# Mutating a minibinder against a bacterial nucleoid-associated protein

Target, a bacterial nucleoid-associated protein: MANMFEMLKQAGQIKKQAGRFQKVLASKICEVSSPDGKISIKVNGKMELLGIDISPDLLLPENKTKLEKMLLHTWQLAQKEIEKIIQEETKNILGDFGNLPF

Starting binder: VSEELRERIRQLREFRRLFMQIARNFWEFLRARRDGRDDHEEPEDEAYVIDALYEMMEILFIFNRFLMRRIIREAERRRRRRA

The predicted pose of the binder on its target:
Amino acid sequence: MANMFEMLKQAGQIKKQAGRFQKVLASKICEVSSPDGKISIKVNGKMELLGIDISPDLLLPENKTKLEKMLLHTWQLAQKEIEKIIQEETKNILGDFGNLPF
Amino acid sequence: VSEELRERIRQLREFRRLFMQIARNFWEFLRARRDGRDDHEEPEDEAYVIDALYEMMEILFIFNRFLMRRIIREAERRRRRRA
Repeated sequence: MANMFEMLKQAGQIKKQAGRFQKVLASKICEVSSPDGKISIKVNGKMELLGIDISPDLLLPENKTKLEKMLLHTWQLAQKEIEKIIQEETKNILGDFGNLPF
Repeated sequence: VSEELRERIRQLREFRRLFMQIARNFWEFLRARRDGRDDHEEPEDEAYVIDALYEMMEILFIFNRFLMRRIIREAERRRRRRA
């Protein structure tokens, strides 16, 4: 049975390792472009959108549907890249939490 | 499912087990205090532990979000091969 002192120790260790994990994810930045290169999306491992770059020739009214379709596609490509980043970091976080006393 | 995906599911299951263990111990501690066994703990200490549990929940959410998408994609890929 744990007392409050032991619970506070565990909480501190959890906060430290969770914070390190989230900082690592935030530091992993990927930039993904559409196949024609006219759309670029920059995201981090926390799926925070850091930037969007759209070629001006897609900003014409006749390109509305193309722009929407390419944005969705580029976002899906970014999600696949972020999945790889999360897969690589999973082992580190499980190891850190597995050392907690109980 | 692929061996890589099985390993991710195993890792998620291990992390969930750890979370549940810590949450149960904290719950039992709170119950014992409510019964008058220990009246000297500060509310800030309880909040600190609860916040750590929330941080573990955020990590579980991240794993589940991306792992579930992977499982669904793998199932769809297998259905297409059978057709």

All structures and binding effects described here were computed, not measured.

## Step 1: M56T/I62E

With M56T/I62E in the binder, predicted affinity fell sharply. Binder Met56 had rested on target Ile14 and Phe97, and binder Ile62 on target Ile86. The variant could not be placed reliably, perhaps because polar side chains suited these greasy surfaces poorly. The starting binder remained the working design.

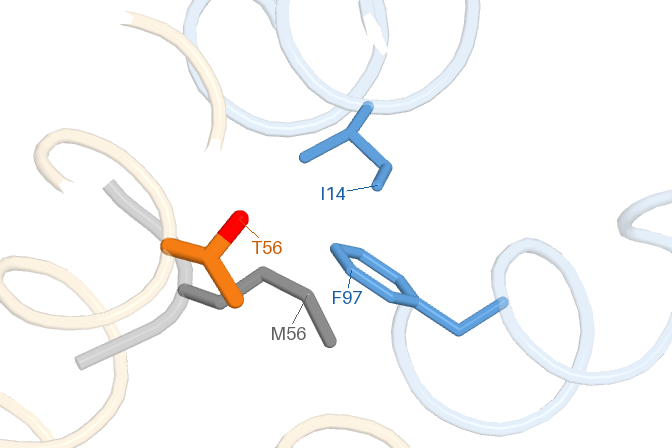
M56T beside target Ile14 and Phe97, with the old side chain gray, the new one orange and target residues blue. Only one of the repeated predictions is pictured each time, with dashes for its possible hydrogen bonds; a bond that most other predictions lack is treated as absent in the text.

## Step 2: E58I/I59M/F63R

E58I/I59M/F63R appeared to compromise modelled binding severely and was dropped. Binder Glu58 had hydrogen-bonded to target Gln22, while Ile59 had covered target Ala18, Phe21 and Phe97, and Phe63 target Thr90 and Ile93. No dependable pose emerged, though burying arginine's charge was a plausible cost.

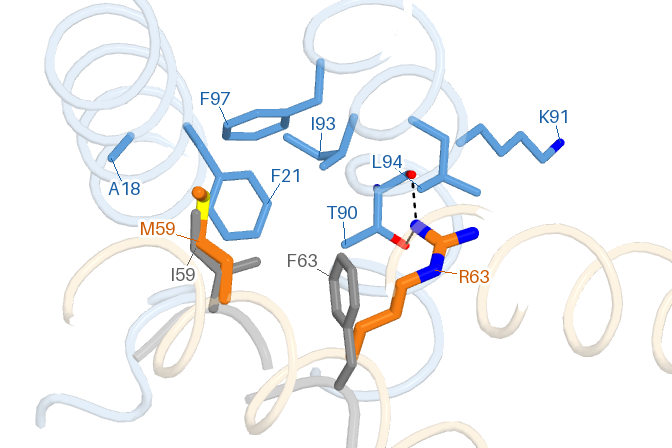
I59M and F63R near target Ala18, Phe21, Thr90, Ile93 and Phe97.

## Step 3: Y48L/A52V

Computed against the working design, Y48L/A52V was negative for binding and was discarded. In the binder's second helix, Tyr48 had spanned target Leu8, Ala11, Gly12 and Lys15, and Ala52 had met target Ala11, Ile14 and Lys15. The new arrangement was uncertain; losing the flat ring or crowding the alanine site could have contributed.

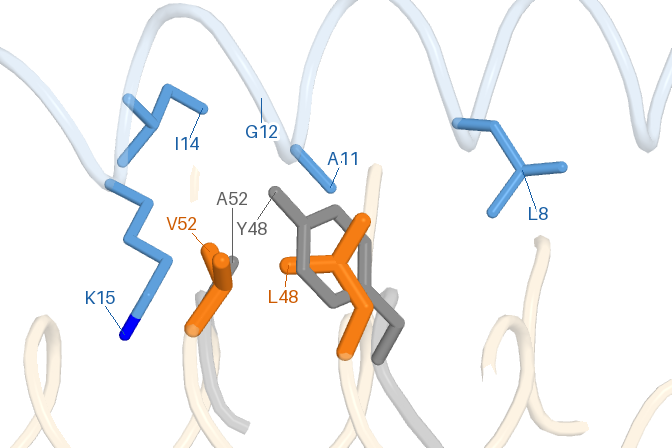
Y48L and A52V beside target Leu8, Ala11, Gly12, Ile14 and Lys15.

## Step 4: R8S/Y48F/R70T

After R8S/Y48F/R70T, the binder was expected to bind as before, and the working design stayed. Binder Phe48 kept tyrosine's contacts, suggesting the hydroxyl was dispensable. Binder Ser8, like arginine, only grazed target Gln87, and Thr70 hydrogen-bonded to target Glu83 instead of Gln87.

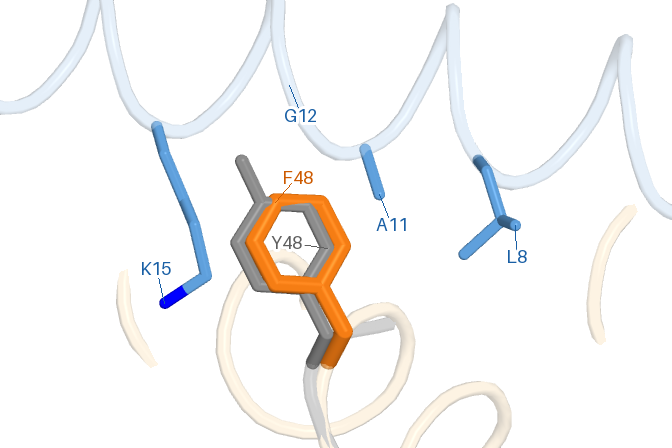
Y48F against target Leu8, Ala11, Gly12 and Lys15.

## Step 5: Y48A/R69K

Introducing Y48A/R69K lowered predicted affinity, so neither mutation was kept. The complex was poorly defined. Binder Arg69 had only brushed target Gln79 and Glu83, and lysine preserved its charge, making removal of the binder's Tyr48 ring the likelier cause.

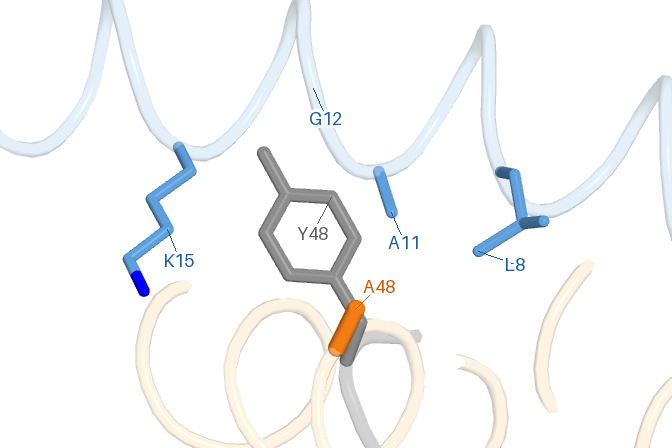
Y48A facing target Leu8, Ala11, Gly12 and Lys15.

## Step 6: E41Y/E55A/M56Q

E41Y/E55A/M56Q appeared to weaken computed binding and was set aside. Binder Glu41, in the loop, had touched target Met4, and binder Glu55 had formed a salt bridge with target Lys15. The pose was unresolved, but alanine could not supply that charge, and glutamine probably suited target Ile14 and Phe97 less than methionine did.

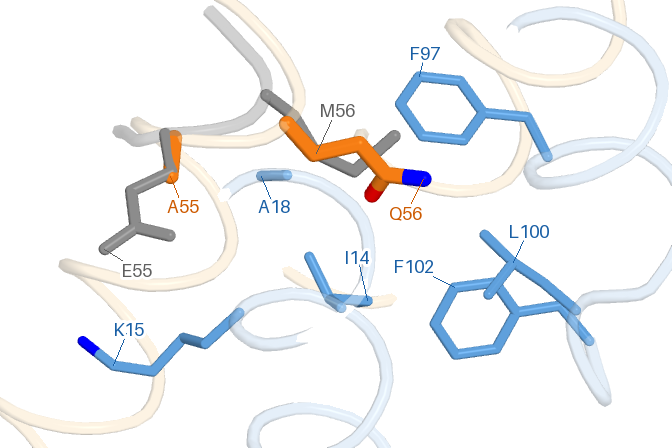
M56Q and E55A near target Ile14, Lys15 and Phe97.

## Step 7: R8G/I62A

The computed outcome of R8G/I62A was negative for binding, and the pair was rejected. No trustworthy placement was found. Alanine may have been too short to replace binder Ile62 against target Ile86, while glycine could have loosened the binder's first helix where Arg8 had skimmed target Gln87.

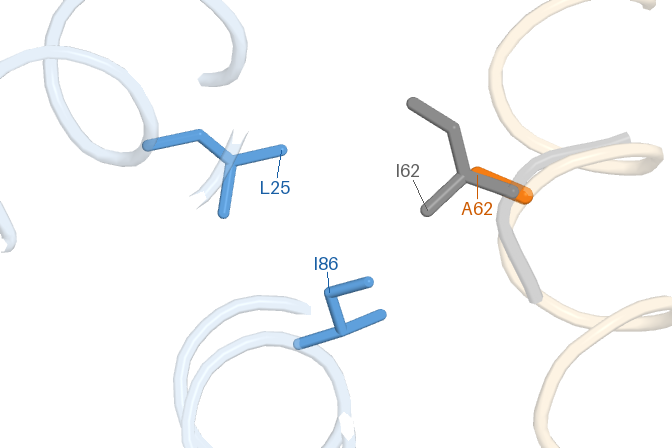
I62A near target Leu25 and Ile86.

## Step 8: F15V/Q21L/Y48L

After F15V/Q21L/Y48L, the binder was predicted to bind more loosely, leaving the working design unchanged. Binder Phe15 had leaned on target Leu94 and Phe97, whereas Gln21 had scarcely reached target Phe102. With no reliable structure, the effect of shrinking binder Phe15 could not be separated from that of losing Tyr48.

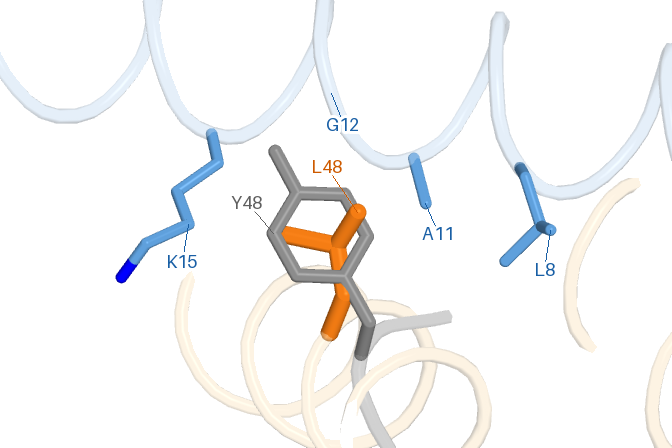
Y48L alongside target Leu8, Ala11, Gly12 and Lys15.

## Step 9: L18V/E55W/R73K

Putting L18V/E55W/R73K into the binder reduced predicted affinity, and the set was dropped. Binder Leu18 had contacted target Phe97, while Glu55 and Arg73 had formed salt bridges with target Lys15 and Glu83, respectively. The binding mode became unclear. Lysine retained its position's charge, but tryptophan did not, and valine shortened a hydrophobic side chain.

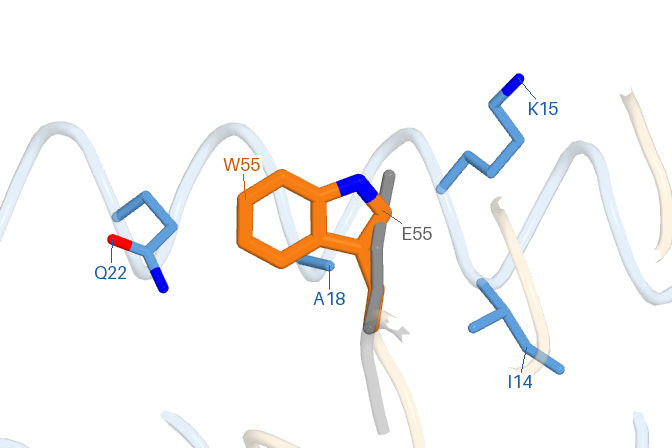
E55W near target Ile14, Lys15, Ala18 and Gln22.

## Step 10: Y48F/F66A/R69L

Y48F/F66A/R69L appeared neutral for modelled binding and was not adopted. Binder Phe48 again preserved the ring's contacts. Binder Ala66 gave up phenylalanine's packing on target Met47, Glu83 and Ile86, only skimming Ile86 and Gln87, while binder Leu69 settled against target Glu83. Binder Arg65 gained a salt bridge to Glu83 and Arg70 lost its hydrogen bond to Gln87, so gains and losses may have cancelled.

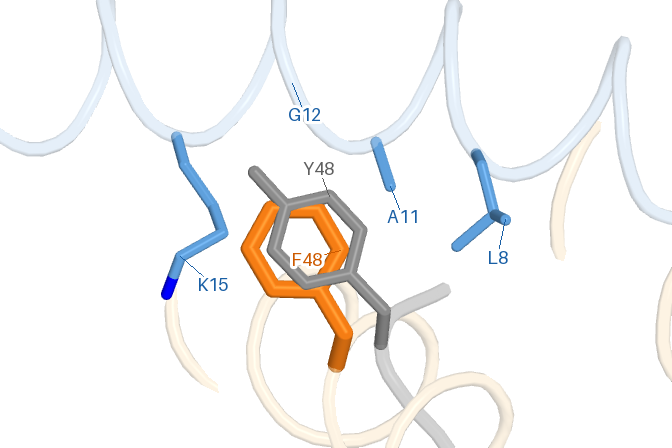
Y48F beside target Leu8, Ala11, Gly12 and Lys15.

## Step 11: F66V

Computed against the working design, F66V was positive for binding and was carried forward. Binder Val66 kept the contact with target Ile86 and exchanged Met47 and Glu83 for Gln87. A compact hydrophobic group may have fitted this target helix better than a ring, while still making the contact that alanine had nearly lost.

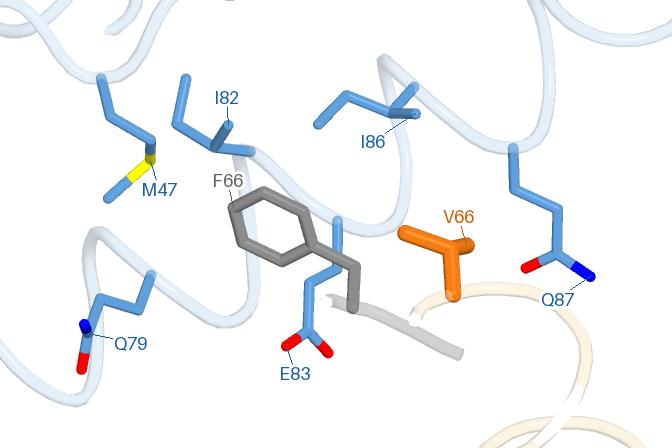
F66V among target Met47, Glu83, Ile86 and Gln87.

## Step 12: Y48W/A52R

After Y48W/A52R, the binder was expected to bind far more loosely, and the F66V design stayed. The variant had no well-supported pose. Both binder side chains grew opposite target Ala11 and Lys15, so crowding was plausible, as was repulsion between the new arginine and that lysine.

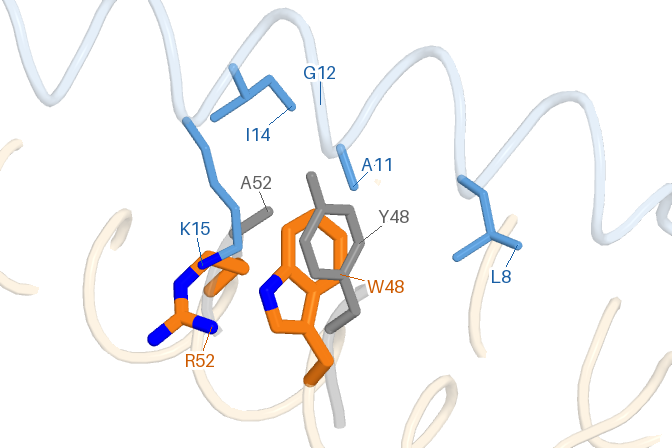
Y48W and A52R, laid onto the earlier design's pose, near target Leu8, Ala11, Ile14 and Lys15.

## Step 13: F29L/Y48L

With F29L/Y48L, predicted affinity fell, and neither mutation was retained. Binder Leu29 kept target Met4 and added Met7, but Leu48 lost tyrosine's contact with target Gly12. Binder Glu41 and Asp45 also lost touch with target Met4. A branched side chain may have covered the shallow surface around Gly12 less well than a ring.

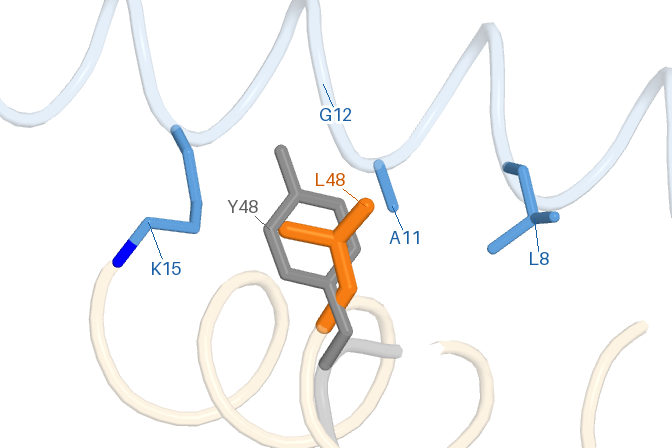
Y48L opposite target Leu8, Ala11, Gly12 and Lys15.

## Step 14: F15L/V49I

F15L/V49I appeared to boost computed binding, and both mutations joined the working design. Binder Leu15 kept target Leu94 and traded Phe97 for Ile93, while the slightly larger Ile49 retained valine's partners, target Met7 and Leu8. Binder Gln11, Glu14 and Phe19 gained contacts with target Thr90, Leu94 and Phe97, respectively, although binder Arg8, Leu18 and Glu41 lost contacts. The first helix may have seated better, but neither mutation was tested alone.

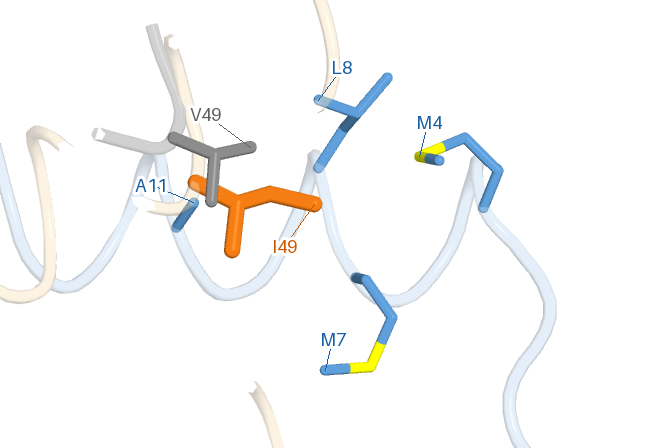
V49I beside target Met4, Met7, Leu8 and Ala11.

## Step 15: E46L/M56L/I62L

The computed outcome of E46L/M56L/I62L was positive for binding, and all three were carried forward. Binder Leu56 reached target Phe97 as well as Ile14, and Leu62 reached target Phe21 as well as Ile86. Binder Leu46 only grazed target Met4, where glutamate had made no consistent contact. Binder Phe19 and Ile22 also picked up target Ile93 and Ile14, respectively. Fuller hydrophobic packing plausibly explained the joint gain.

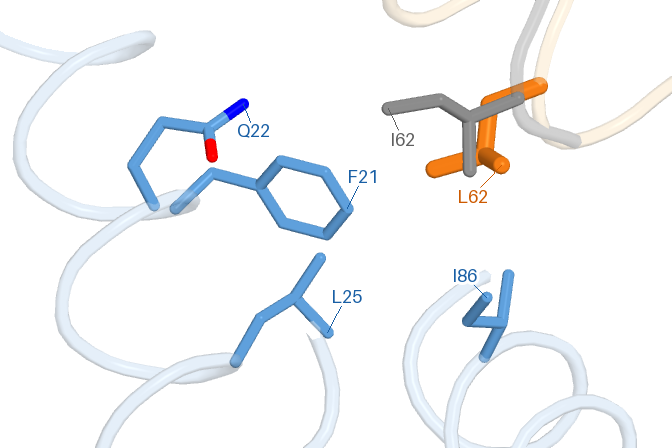
I62L among target Phe21, Gln22, Leu25 and Ile86.

## Step 16: I22N/A52V/L67I

After I22N/A52V/L67I, the binder was predicted to bind much more loosely, and the set was discarded. Binder Asn22 still met target Ile14 and Phe102, Val52 kept alanine's partners, and Ile67 lost a faint touch on target Gln87. The contacts alone did not explain so large a drop. An amide among hydrophobic residues, or valine squeezed against target Ala11, may have been costly.

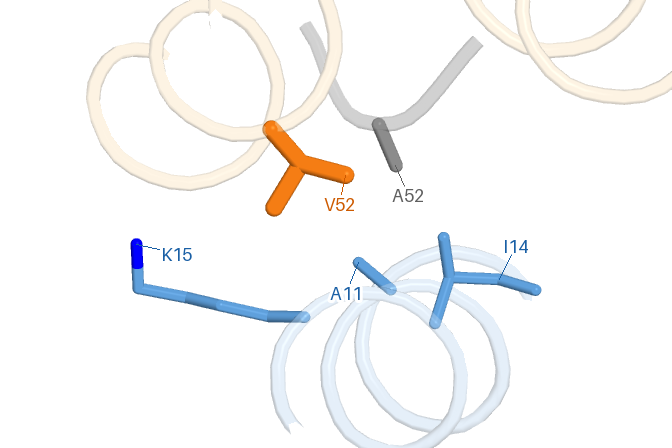
A52V against target Ala11, Ile14 and Lys15.

## Step 17: N25K/Y48E

Adding N25K/Y48E to the binder cut predicted affinity steeply, so the working design stood. Binder Asn25 had been only marginally in contact with target Met7. The variant's position was indeterminate, but glutamate was probably a poor substitute for the ring over target Leu8, Ala11 and Gly12, despite the nearby Lys15.

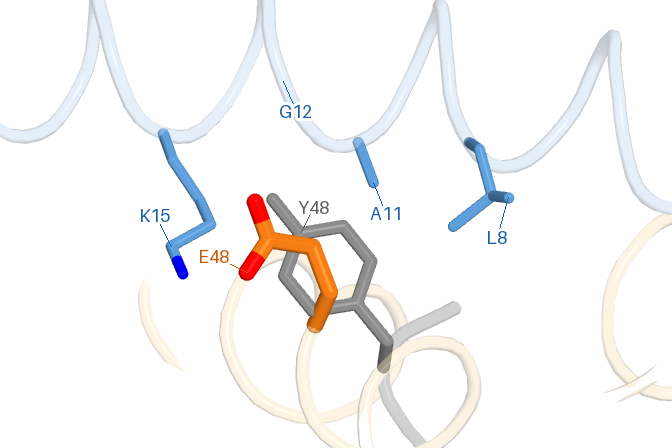
Y48E near target Leu8, Ala11, Gly12 and Lys15.

## Step 18: M68D

M68D appeared to compromise modelled binding and was not kept. Neither side chain held a lasting contact with the target, yet binder Arg8 lost its hydrogen bond to the backbone of target Gln87, and binder Gln11 and Leu18 lost target Thr90 and Gly98, respectively. Aspartate is a poor helix former and may have disturbed the binder's own structure.

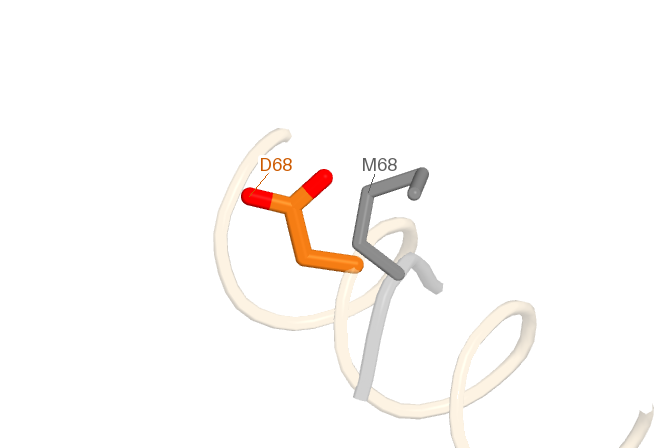
M68D, with the old binder laid onto the new pose and no target residue close enough to draw.

## The best design and what the target wanted

The step 15 design, carrying F15L/E46L/V49I/M56L/I62L/F66V, was best overall, with a confidently modelled interface and far better predicted binding than the start.

Final binder: VSEELRERIRQLRELRRLFMQIARNFWEFLRARRDGRDDHEEPEDLAYIIDALYELMEILFLFNRVLMRRIIREAERRRRRRA

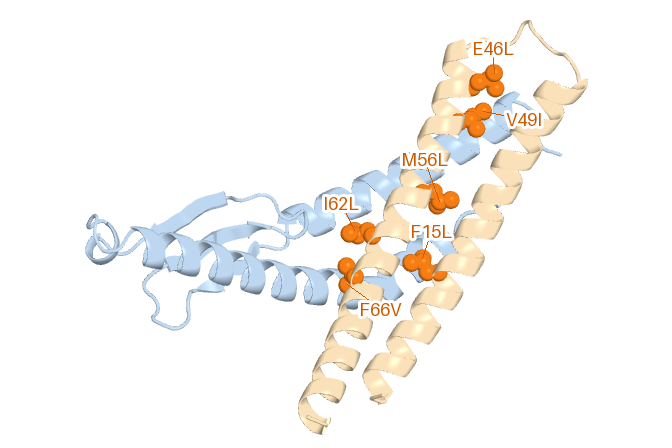
The final complex, with the target pale blue, the binder pale orange and side chains that differ from the start as orange spheres.

The predictions favored a broad hydrophobic face built from both binder helices. Leu56, Ile59, Leu62 and Phe63 formed its center, covering target Ile14, Phe21, Ile86, Ile93 and Phe97, with a compact valine beside them at binder position 66. Binder Leu15, Leu18, Phe19 and Ile22 extended it toward target Leu94, Phe97 and Phe102, while binder Phe26, Phe29 and Ile49 covered the area around target Met4 and Met7.

Opposite target Ala11 and Gly12, the predictions favored tyrosine or phenylalanine at binder position 48 and a small alanine at 52. At the edges, binder Asp51 and Glu55 complemented target Lys15, binder Arg69 and Arg73 complemented target Glu83, and binder Arg8 and Arg70 hydrogen-bonded to target Gln87.

The predictions argued against polar or charged residues at binder positions 22, 56, 62 and 63, larger side chains at 52, uncharged ones at 55, and leucine, alanine, tryptophan or glutamate at 48, although all these were tested only in combination. Aspartate at binder position 68 lowered predicted affinity on its own, suggesting that residues away from the interface also needed to suit the binder's fold.